Engineer: The target is a DUF402 domain-containing protein from Exiguobacterium.

Target sequence: MLKRKYATRSSWKRIIERNYRELYLETESFTGYVTRLDMIQVTHPLHVRYSEQTIQLVGDGYSWLQQFPIGKQHVVTTMFDEKGKIVQSYIDICLQHGRDTTGVFWDDLFLDLVLLPSGECLIHDADELDNECDQSDAV

Starting minibinder: MLKKLTKKELLDEFEYSPSVQKKFLELFDNDDEEGIRELVYAYYSGKFNESTFGIYGSNSSLFQ

Predicted structure:
Amino acid sequence: MLKRKYATRSSWKRIIERNYRELYLETESFTGYVTRLDMIQVTHPLHVRYSEQTIQLVGDGYSWLQQFPIGKQHVVTTMFDEKGKIVQSYIDICLQHGRDTTGVFWDDLFLDLVLLPSGECLIHDADELDNECDQSDAV
Amino acid sequence: MLKKLTKKELLDEFEYSPSVQKKFLELFDNDDEEGIRELVYAYYSGKFNESTFGIYGSNSSLFQ
Repeated sequence: MLKRKYATRSSWKRIIERNYRELYLETESFTGYVTRLDMIQVTHPLHVRYSEQTIQLVGDGYSWLQQFPIGKQHVVTTMFDEKGKIVQSYIDICLQHGRDTTGVFWDDLFLDLVLLPSGECLIHDADELDNECDQSDAV
Repeated sequence: MLKKLTKKELLDEFEYSPSVQKKFLELFDNDDEEGIRELVYAYYSGKFNESTFGIYGSNSSLFQ
């Protein structure tokens, strides 16, 4: 089942205070959205474990930067710590992306590529990450 | 099949560049929308040149 995700991450209860910016750009080589989400304050950090290492993806002062290239079936996300250092890059494979009445979105196909600062590339299921970031157990 | 793609194959398909992403972050910090537009155009057209954008120790005057 496809899950529509939003660049604002407005459903994430973990984020207490955020700043969100988006640009719609139209050039000869790129048409699409470029967005930035600043996580000014969160309830608690989020860590992800990859075999031999643990990486913090969410914390106070972290920023997530995304590009949504129209005509392509992916979304690029780069995750920065509070000092502007890249902690992980993430490529969502999606059915489509665009903007609806809620915001900039993508329809995730549950296949994601993780690029670590070491240069290691991993295949990851994005549903696990979103479930851990969403603290609501709303049935 | 999906678990056996090489790093080179993945990066080539998406043309990912950490230095470009750090430049995007810097341009957002400076509210430089035109700079972001120029970077996006250069990156996705294949005309990107790191020295032209001053990525490794940039003086922002290089874009004026």

Analyst: Every structure and binding outcome here is predicted, not measured.

Engineer: What do the binder replacements Phe14→Pro and Lys22→Trp do?

Analyst: They are predicted to weaken binding, and the candidate cannot be placed reliably. Phe14, in helix 1, lay against the target's His74, Ile91, Ile93 and Leu113. Proline removes that ring and may distort the helix. Lys22, in helix 2, had hydrogen-bonded to the target's Gly84 backbone, so either change could matter.

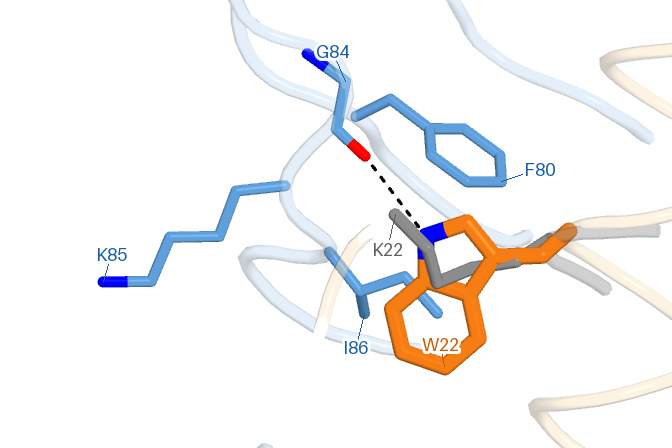
Lys22→Trp near target Gly84 and Ile86, with the old side chain gray, the new one orange and target residues blue. Here and below, any dashes link polar atoms that lie close in one sampled model; the text counts only contacts that most of the models share.

Engineer: And Lys7→Tyr with Asp29→Lys?

Analyst: Predicted binding weakens, with no dependable bound structure. Lys7, in helix 1, hydrogen-bonded to the target's Gly119 backbone. Asp29, in helix 2, formed a salt bridge with target Arg36, which lysine would probably repel.

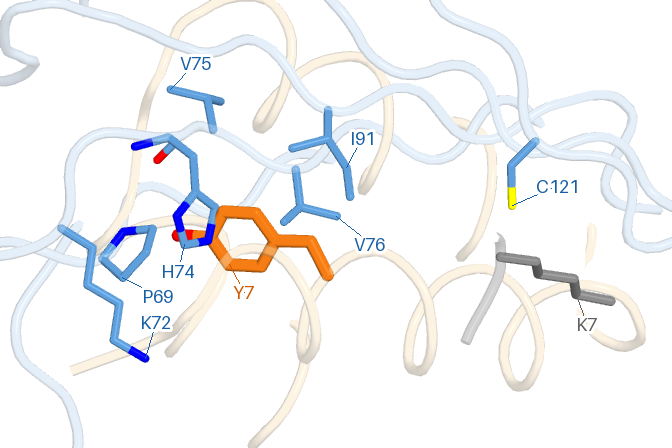
Lys7→Tyr, overlaid on the parent's pose, near target Lys72, His74 and Cys121.

Engineer: What about Phe14→His and Tyr41→Arg?

Analyst: This pair is predicted to weaken binding and leaves the pose uncertain. Histidine is more polar than Phe14's largely hydrophobic surroundings would seem to favor. Arginine removes the helix 3 ring that rested on the target's Thr27 and Ser29.

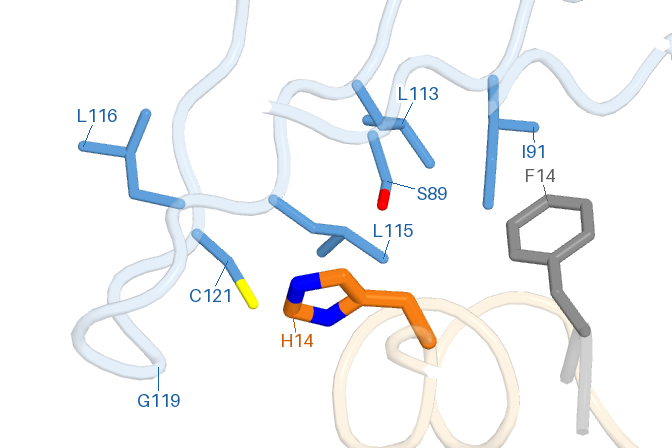
Phe14→His, overlaid on the parent's pose, near target Ile91, Leu113 and Leu115.

Engineer: Lys7→Phe together with Val40→Ala?

Analyst: These are predicted to strengthen binding greatly, and the candidate becomes the parent sequence. Phe7 gives up lysine's hydrogen bond for hydrophobic contact with target Leu113. Ala40, in helix 3, keeps touching target Phe30 but leaves target Leu25, while binder Tyr41 gains target Glu28. The smaller side chain may let the helix settle better, though neither replacement is isolated.

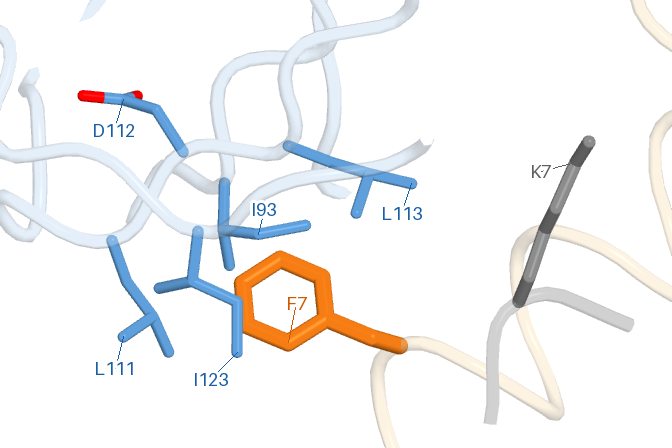
Lys7→Phe near target Ile93, Leu113 and Ile123, with the old binder overlaid on the new pose.

Engineer: How do Ile36→Val and Ala40→Val fare?

Analyst: Binding is predicted to weaken sharply, and no reliable pose emerges. In helix 3, valine shortens the side chain that reached target Leu23 from position 36, and restores bulk beside target Phe30 at position 40. Either could spoil the fit.

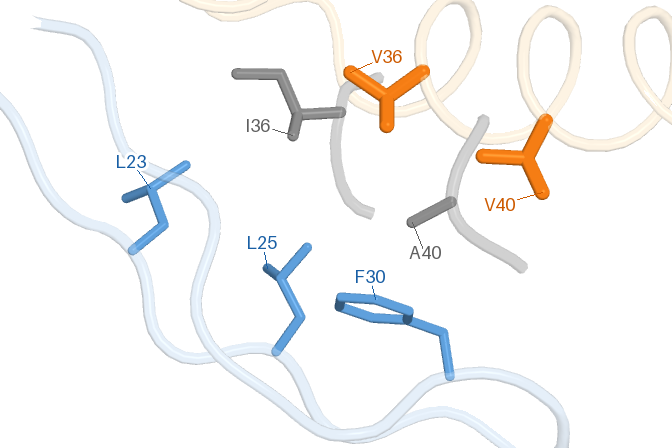
Ala40→Val and Ile36→Val, overlaid on the parent's pose, near target Leu23, Leu25 and Phe30.

Engineer: Asp12→Lys and Glu15→Asp, in helix 1 and the following loop?

Analyst: They are predicted to weaken binding severely, leaving the binder's placement unclear. Neither original residue touched the target consistently, so contacts don't explain it.

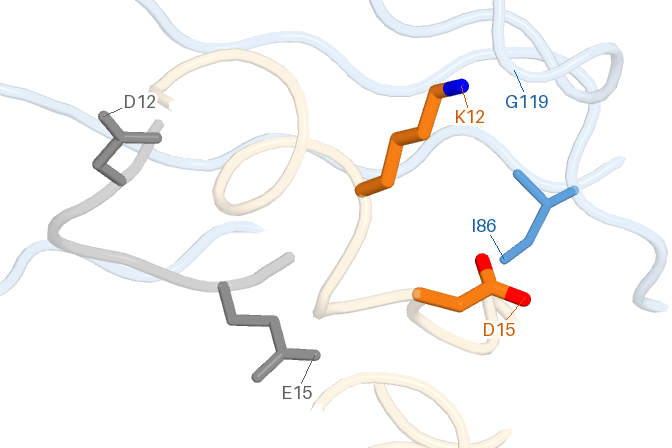
Asp12→Lys and Glu15→Asp, overlaid on the parent's pose, near target Ile86 and Gly119.

Engineer: Ser17→Asn in that loop, with Val20→Ala in helix 2?

Analyst: Predicted binding is much weaker, without a trustworthy pose. Neither residue had lasting contact with the target, and the cause is unclear.

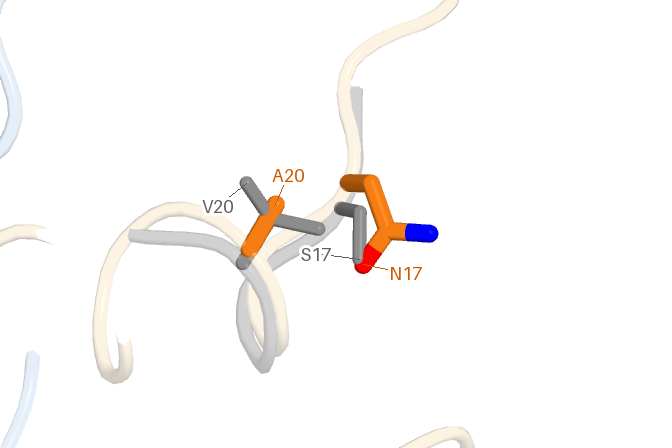
Ser17→Asn and Val20→Ala, with no target residue close enough to draw.

Engineer: What happens with Phe7→Lys, Gln21→Thr, Phe24→Leu and Phe28→Leu?

Analyst: The set is predicted to weaken binding greatly, and the complex is poorly defined. Phe7's ring leaves target Leu113, and Gln21 had hydrogen-bonded to target Gln67 and Thr78. In helix 2, Phe24 covered target Leu65 and Gln67, while Phe28 spanned target Arg21, Leu23, Val34, Arg36 and Leu65. Leucines may cover these strands less well.

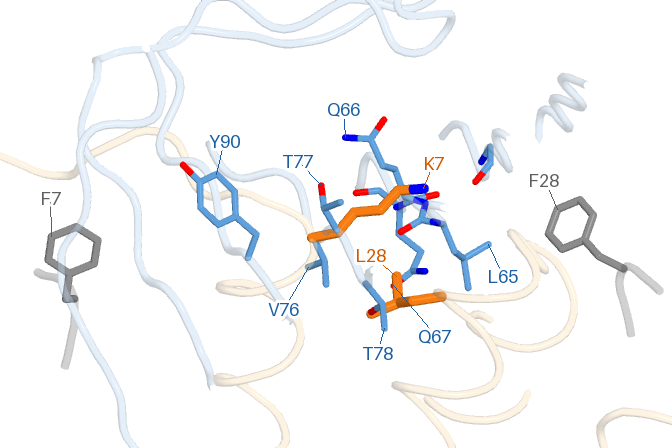
Phe28→Leu and Phe7→Lys, overlaid on the parent's pose, near target Leu65, Gln67 and Thr78.

Engineer: Val20→Ala again, with Tyr43→Leu in helix 3?

Analyst: This combination is predicted to strengthen binding and becomes the parent sequence. Neither position engages the target steadily, before or after. However, binder Leu10 gains target Leu115, and binder Tyr44 hydrogen-bonds to target Gln67, suggesting an indirect adjustment.

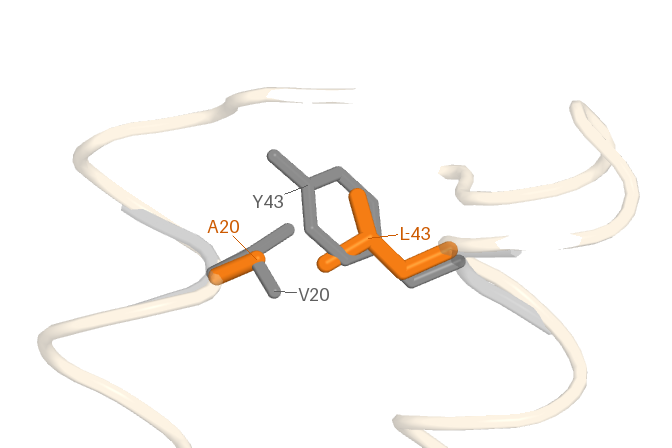
Val20→Ala and Tyr43→Leu, with no target residue within drawing range.

Engineer: And Asp12→Lys, Glu13→Lys, Glu15→Asp and Ser17→Asn?

Analyst: Together they are predicted to strengthen binding, and all carry forward. Asp15 keeps a salt bridge to target Lys72 that Glu15 has by now acquired; the others make no persistent contact. Binder Phe7 gains target Glu120, while Leu10 loses target Leu115. Contacts explain little here, but three of these replacements appeared in weaker candidates, so context seems to matter.

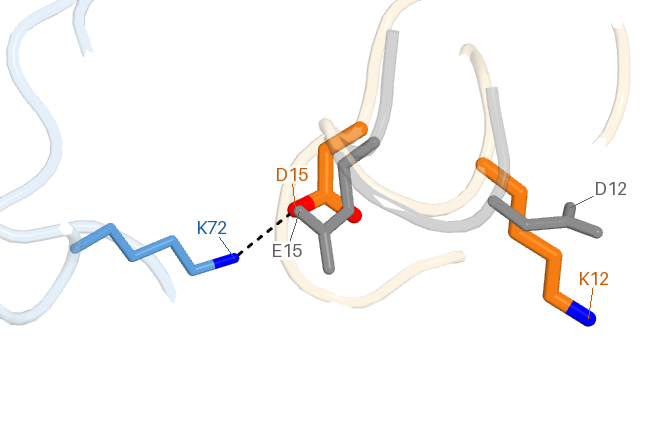
Glu15→Asp and Asp12→Lys, with target Lys72.

Engineer: What about Leu11→Ile, Gln21→His, Leu25→Ile and Leu62→Ala?

Analyst: Binding is predicted to weaken. His21 still touches target Thr78 but lacks glutamine's hydrogen bonds. Ile25, in helix 2, keeps target Arg36 and Phe80 and adds Leu65, while loop residue Ala62 grazes target Pro117. Position 11 loses its faint contact with target Leu115, and binder Phe7 loses target Leu115, Gly119 and Glu120, so helix 1 may sit less snugly.

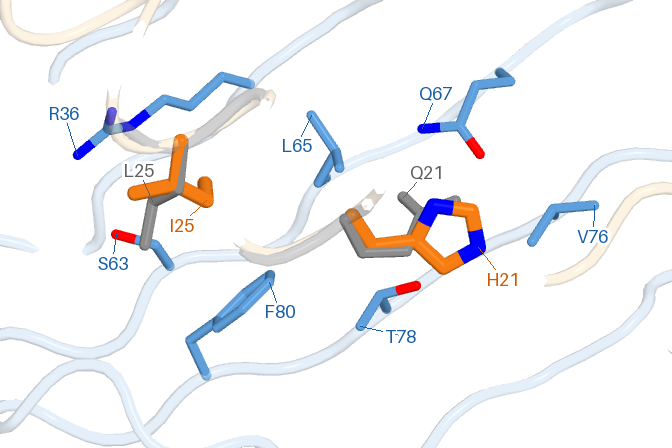
Gln21→His and Leu25→Ile near target Arg36, Leu65, Gln67, Thr78 and Phe80.

Engineer: Lys22→Arg with Glu33→Arg?

Analyst: Predicted binding is essentially unchanged, so the parent sequence stays. Position 22 still meets target Ile86, and position 33, in helix 3, target Leu23. These contacts probably use the side chains' hydrocarbon portions, which would explain why reversing the charge at 33 is tolerated. Binder Phe7 and Phe63 shed some contacts without evident cost.

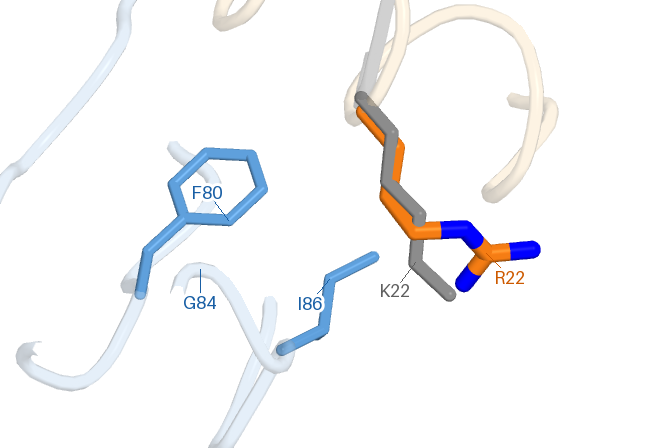
Lys22→Arg near target Phe80, Gly84 and Ile86.

Engineer: Pro18→Phe and Gln21→Ala, both in helix 2?

Analyst: They are predicted to strengthen binding, giving a new parent sequence. Proline only brushed target Ile86, whereas Phe18 spreads over target Ile86, Leu115, Leu116 and Pro117; binder Phe63 loses its contacts with those leucines. Ala21 retains target Thr78 without glutamine's hydrogen bonds, so those appear dispensable here. The new hydrophobic coverage plausibly helps, though the replacements come as a pair.

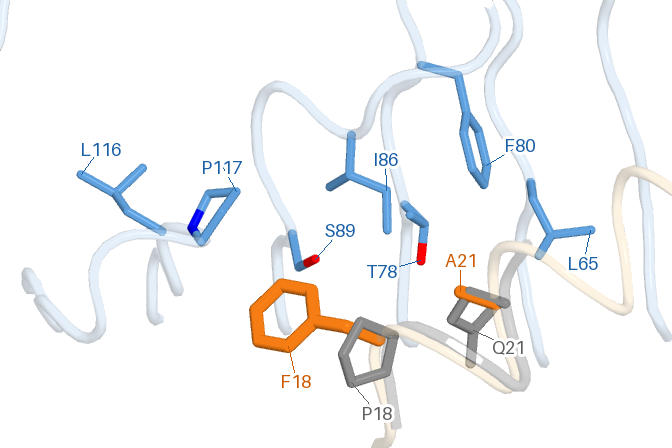
Gln21→Ala and Pro18→Phe near target Thr78, Ile86, Leu116 and Pro117.

Engineer: How about Glu33→Gln and Tyr41→Phe?

Analyst: Although conservative, they are predicted to weaken binding sharply, with no credible pose. Glu33 touched target Leu23, and Tyr41 lay along the target's Thr27–Ser29 loop. Since position 33 tolerated arginine, the missing hydroxyl is a suspect, but Tyr41's hydrogen bond to target Ser29 involved backbone, so the explanation is uncertain.

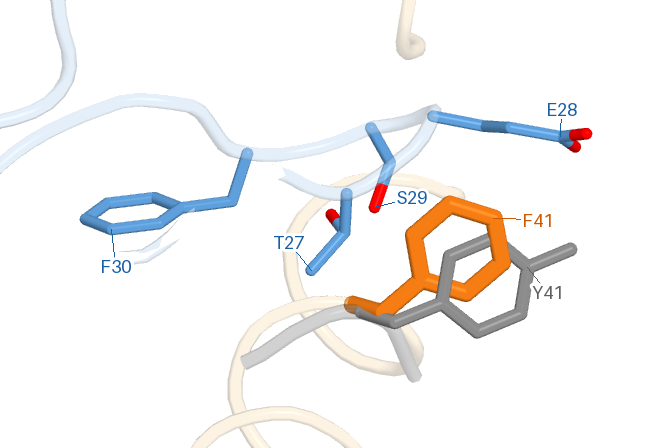
Tyr41→Phe, overlaid on the parent's pose, beside target Thr27, Glu28, Ser29 and Phe30.

Engineer: Leu2→Val and Asp29→Gln?

Analyst: The prediction is far weaker binding and an unresolved pose. Leu2, near the binder's N-terminus, only skimmed target Leu113. Neutral glutamine cannot keep Asp29's salt bridge with target Arg36, which seems the likelier cause and fits the earlier lysine result.

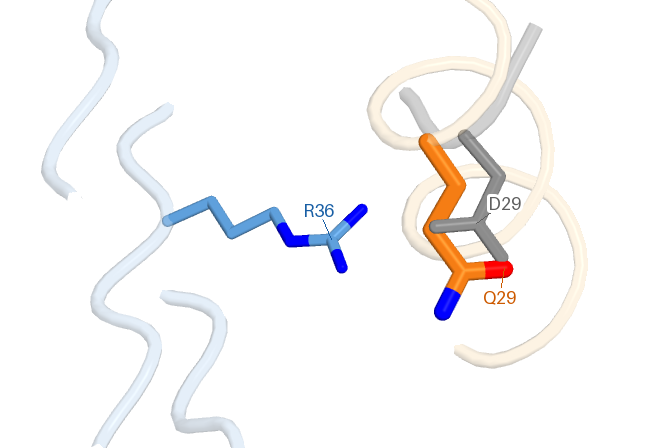
Asp29→Gln beside target Arg36.

Engineer: What of Phe18→His, Arg37→Phe, Leu43→Thr and Ser45→Gly?

Analyst: These are predicted to weaken binding greatly, and the binder has no clear placement. Histidine brings polarity to Phe18's hydrophobic patch. In helix 3, Arg37 rested on target Leu25 and Thr27, while Leu43 and Ser45 made only glancing contacts. Threonine and glycine may also destabilize that helix.

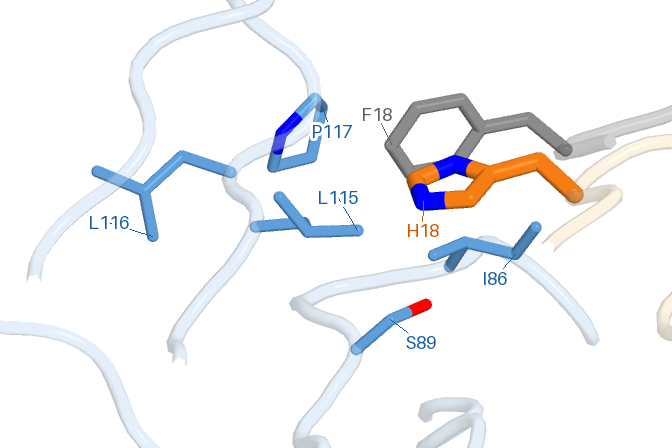
Phe18→His near target Ile86, Leu115, Leu116 and Pro117.

Engineer: Phe18→Trp with Ala40→Thr?

Analyst: Binding is predicted to weaken substantially. Trp18 keeps phenylalanine's partners and adds target Ser89, while Thr40 reaches target Leu25 as well as Phe30. Added contact evidently need not mean better fit. Threonine is branched like valine, which also featured in weaker designs, hinting at crowding, but tryptophan could be responsible too.

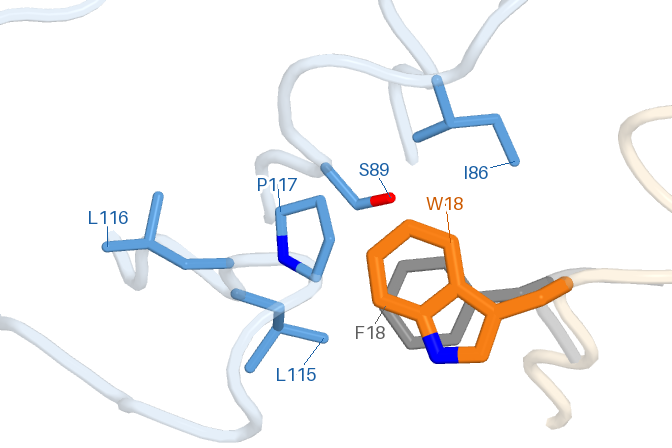
Phe18→Trp near target Ile86, Ser89, Leu115, Leu116 and Pro117.

Engineer: And Phe28→Tyr, Arg37→Ile, Tyr41→Leu and Leu43→Asn?

Analyst: They are predicted to weaken binding greatly, with no reliable complex. Tyr28 adds a hydroxyl where phenylalanine met target Leu23, Val34 and Leu65. Helix 3 loses the long Arg37 side chain and the Tyr41 ring beside target Thr27, plus Leu43's light touch on target Gln67. Their separate effects are unknown.

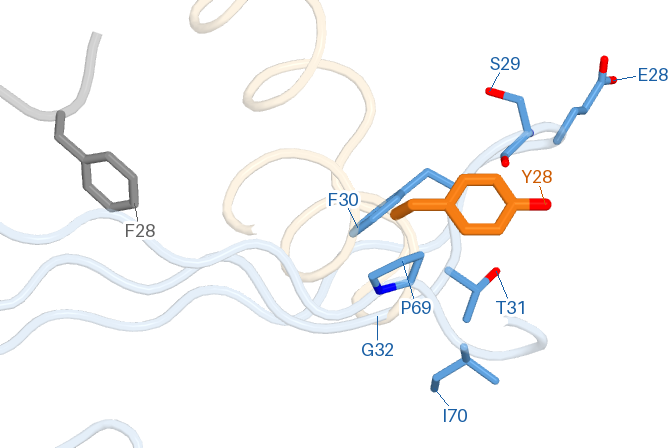
Phe28→Tyr, overlaid on the parent's pose, near target Ser29, Phe30 and Pro69.

Engineer: Which design is best overall?

Analyst: The candidate that introduced Phe18 and Ala21. It also carries Phe7, Lys12, Lys13, Asp15, Asn17, Ala20, Ala40 and Leu43, and is predicted to bind far more strongly than the starting design.

Final sequence: MLKKLTFKELLKKFDYNFSAAKKFLELFDNDDEEGIRELAYALYSGKFNESTFGIYGSNSSLFQ

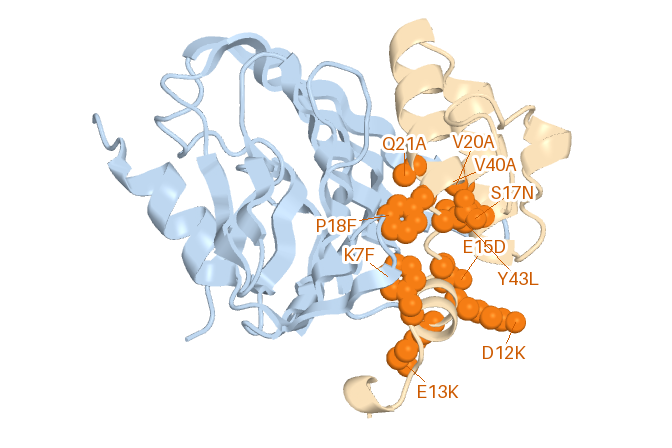
The final complex, with the target pale blue, the binder pale orange and side chains that differ from the start as orange spheres.

Engineer: What does this target want from a binder?

Analyst: The predictions favor aromatic coverage of its hydrophobic strands and neighboring loops. Binder Phe7 sits by target Leu115, Phe14 by Ile91 and Leu113, Phe18 by Ile86 and Pro117, and Phe24 and Phe28 by Val34 and Leu65. Binder Leu25 and Ile36 add aliphatic contact with target Phe80 and Leu23, respectively.

The favored polar pairings are binder Asp29 with target Arg36, Asp15 with Lys72, Tyr16 with Thr78 and Ser89, and Tyr44 with Gln67. Tyr41 suits the target's Thr27–Ser29 loop, and alanine suits binder positions 21 and 40.

The predictions argue against removing the charge at binder position 29, putting branched residues at 40, or replacing the phenylalanines or Tyr41, even with similar side chains. Because every candidate combines replacements, these preferences remain inferences.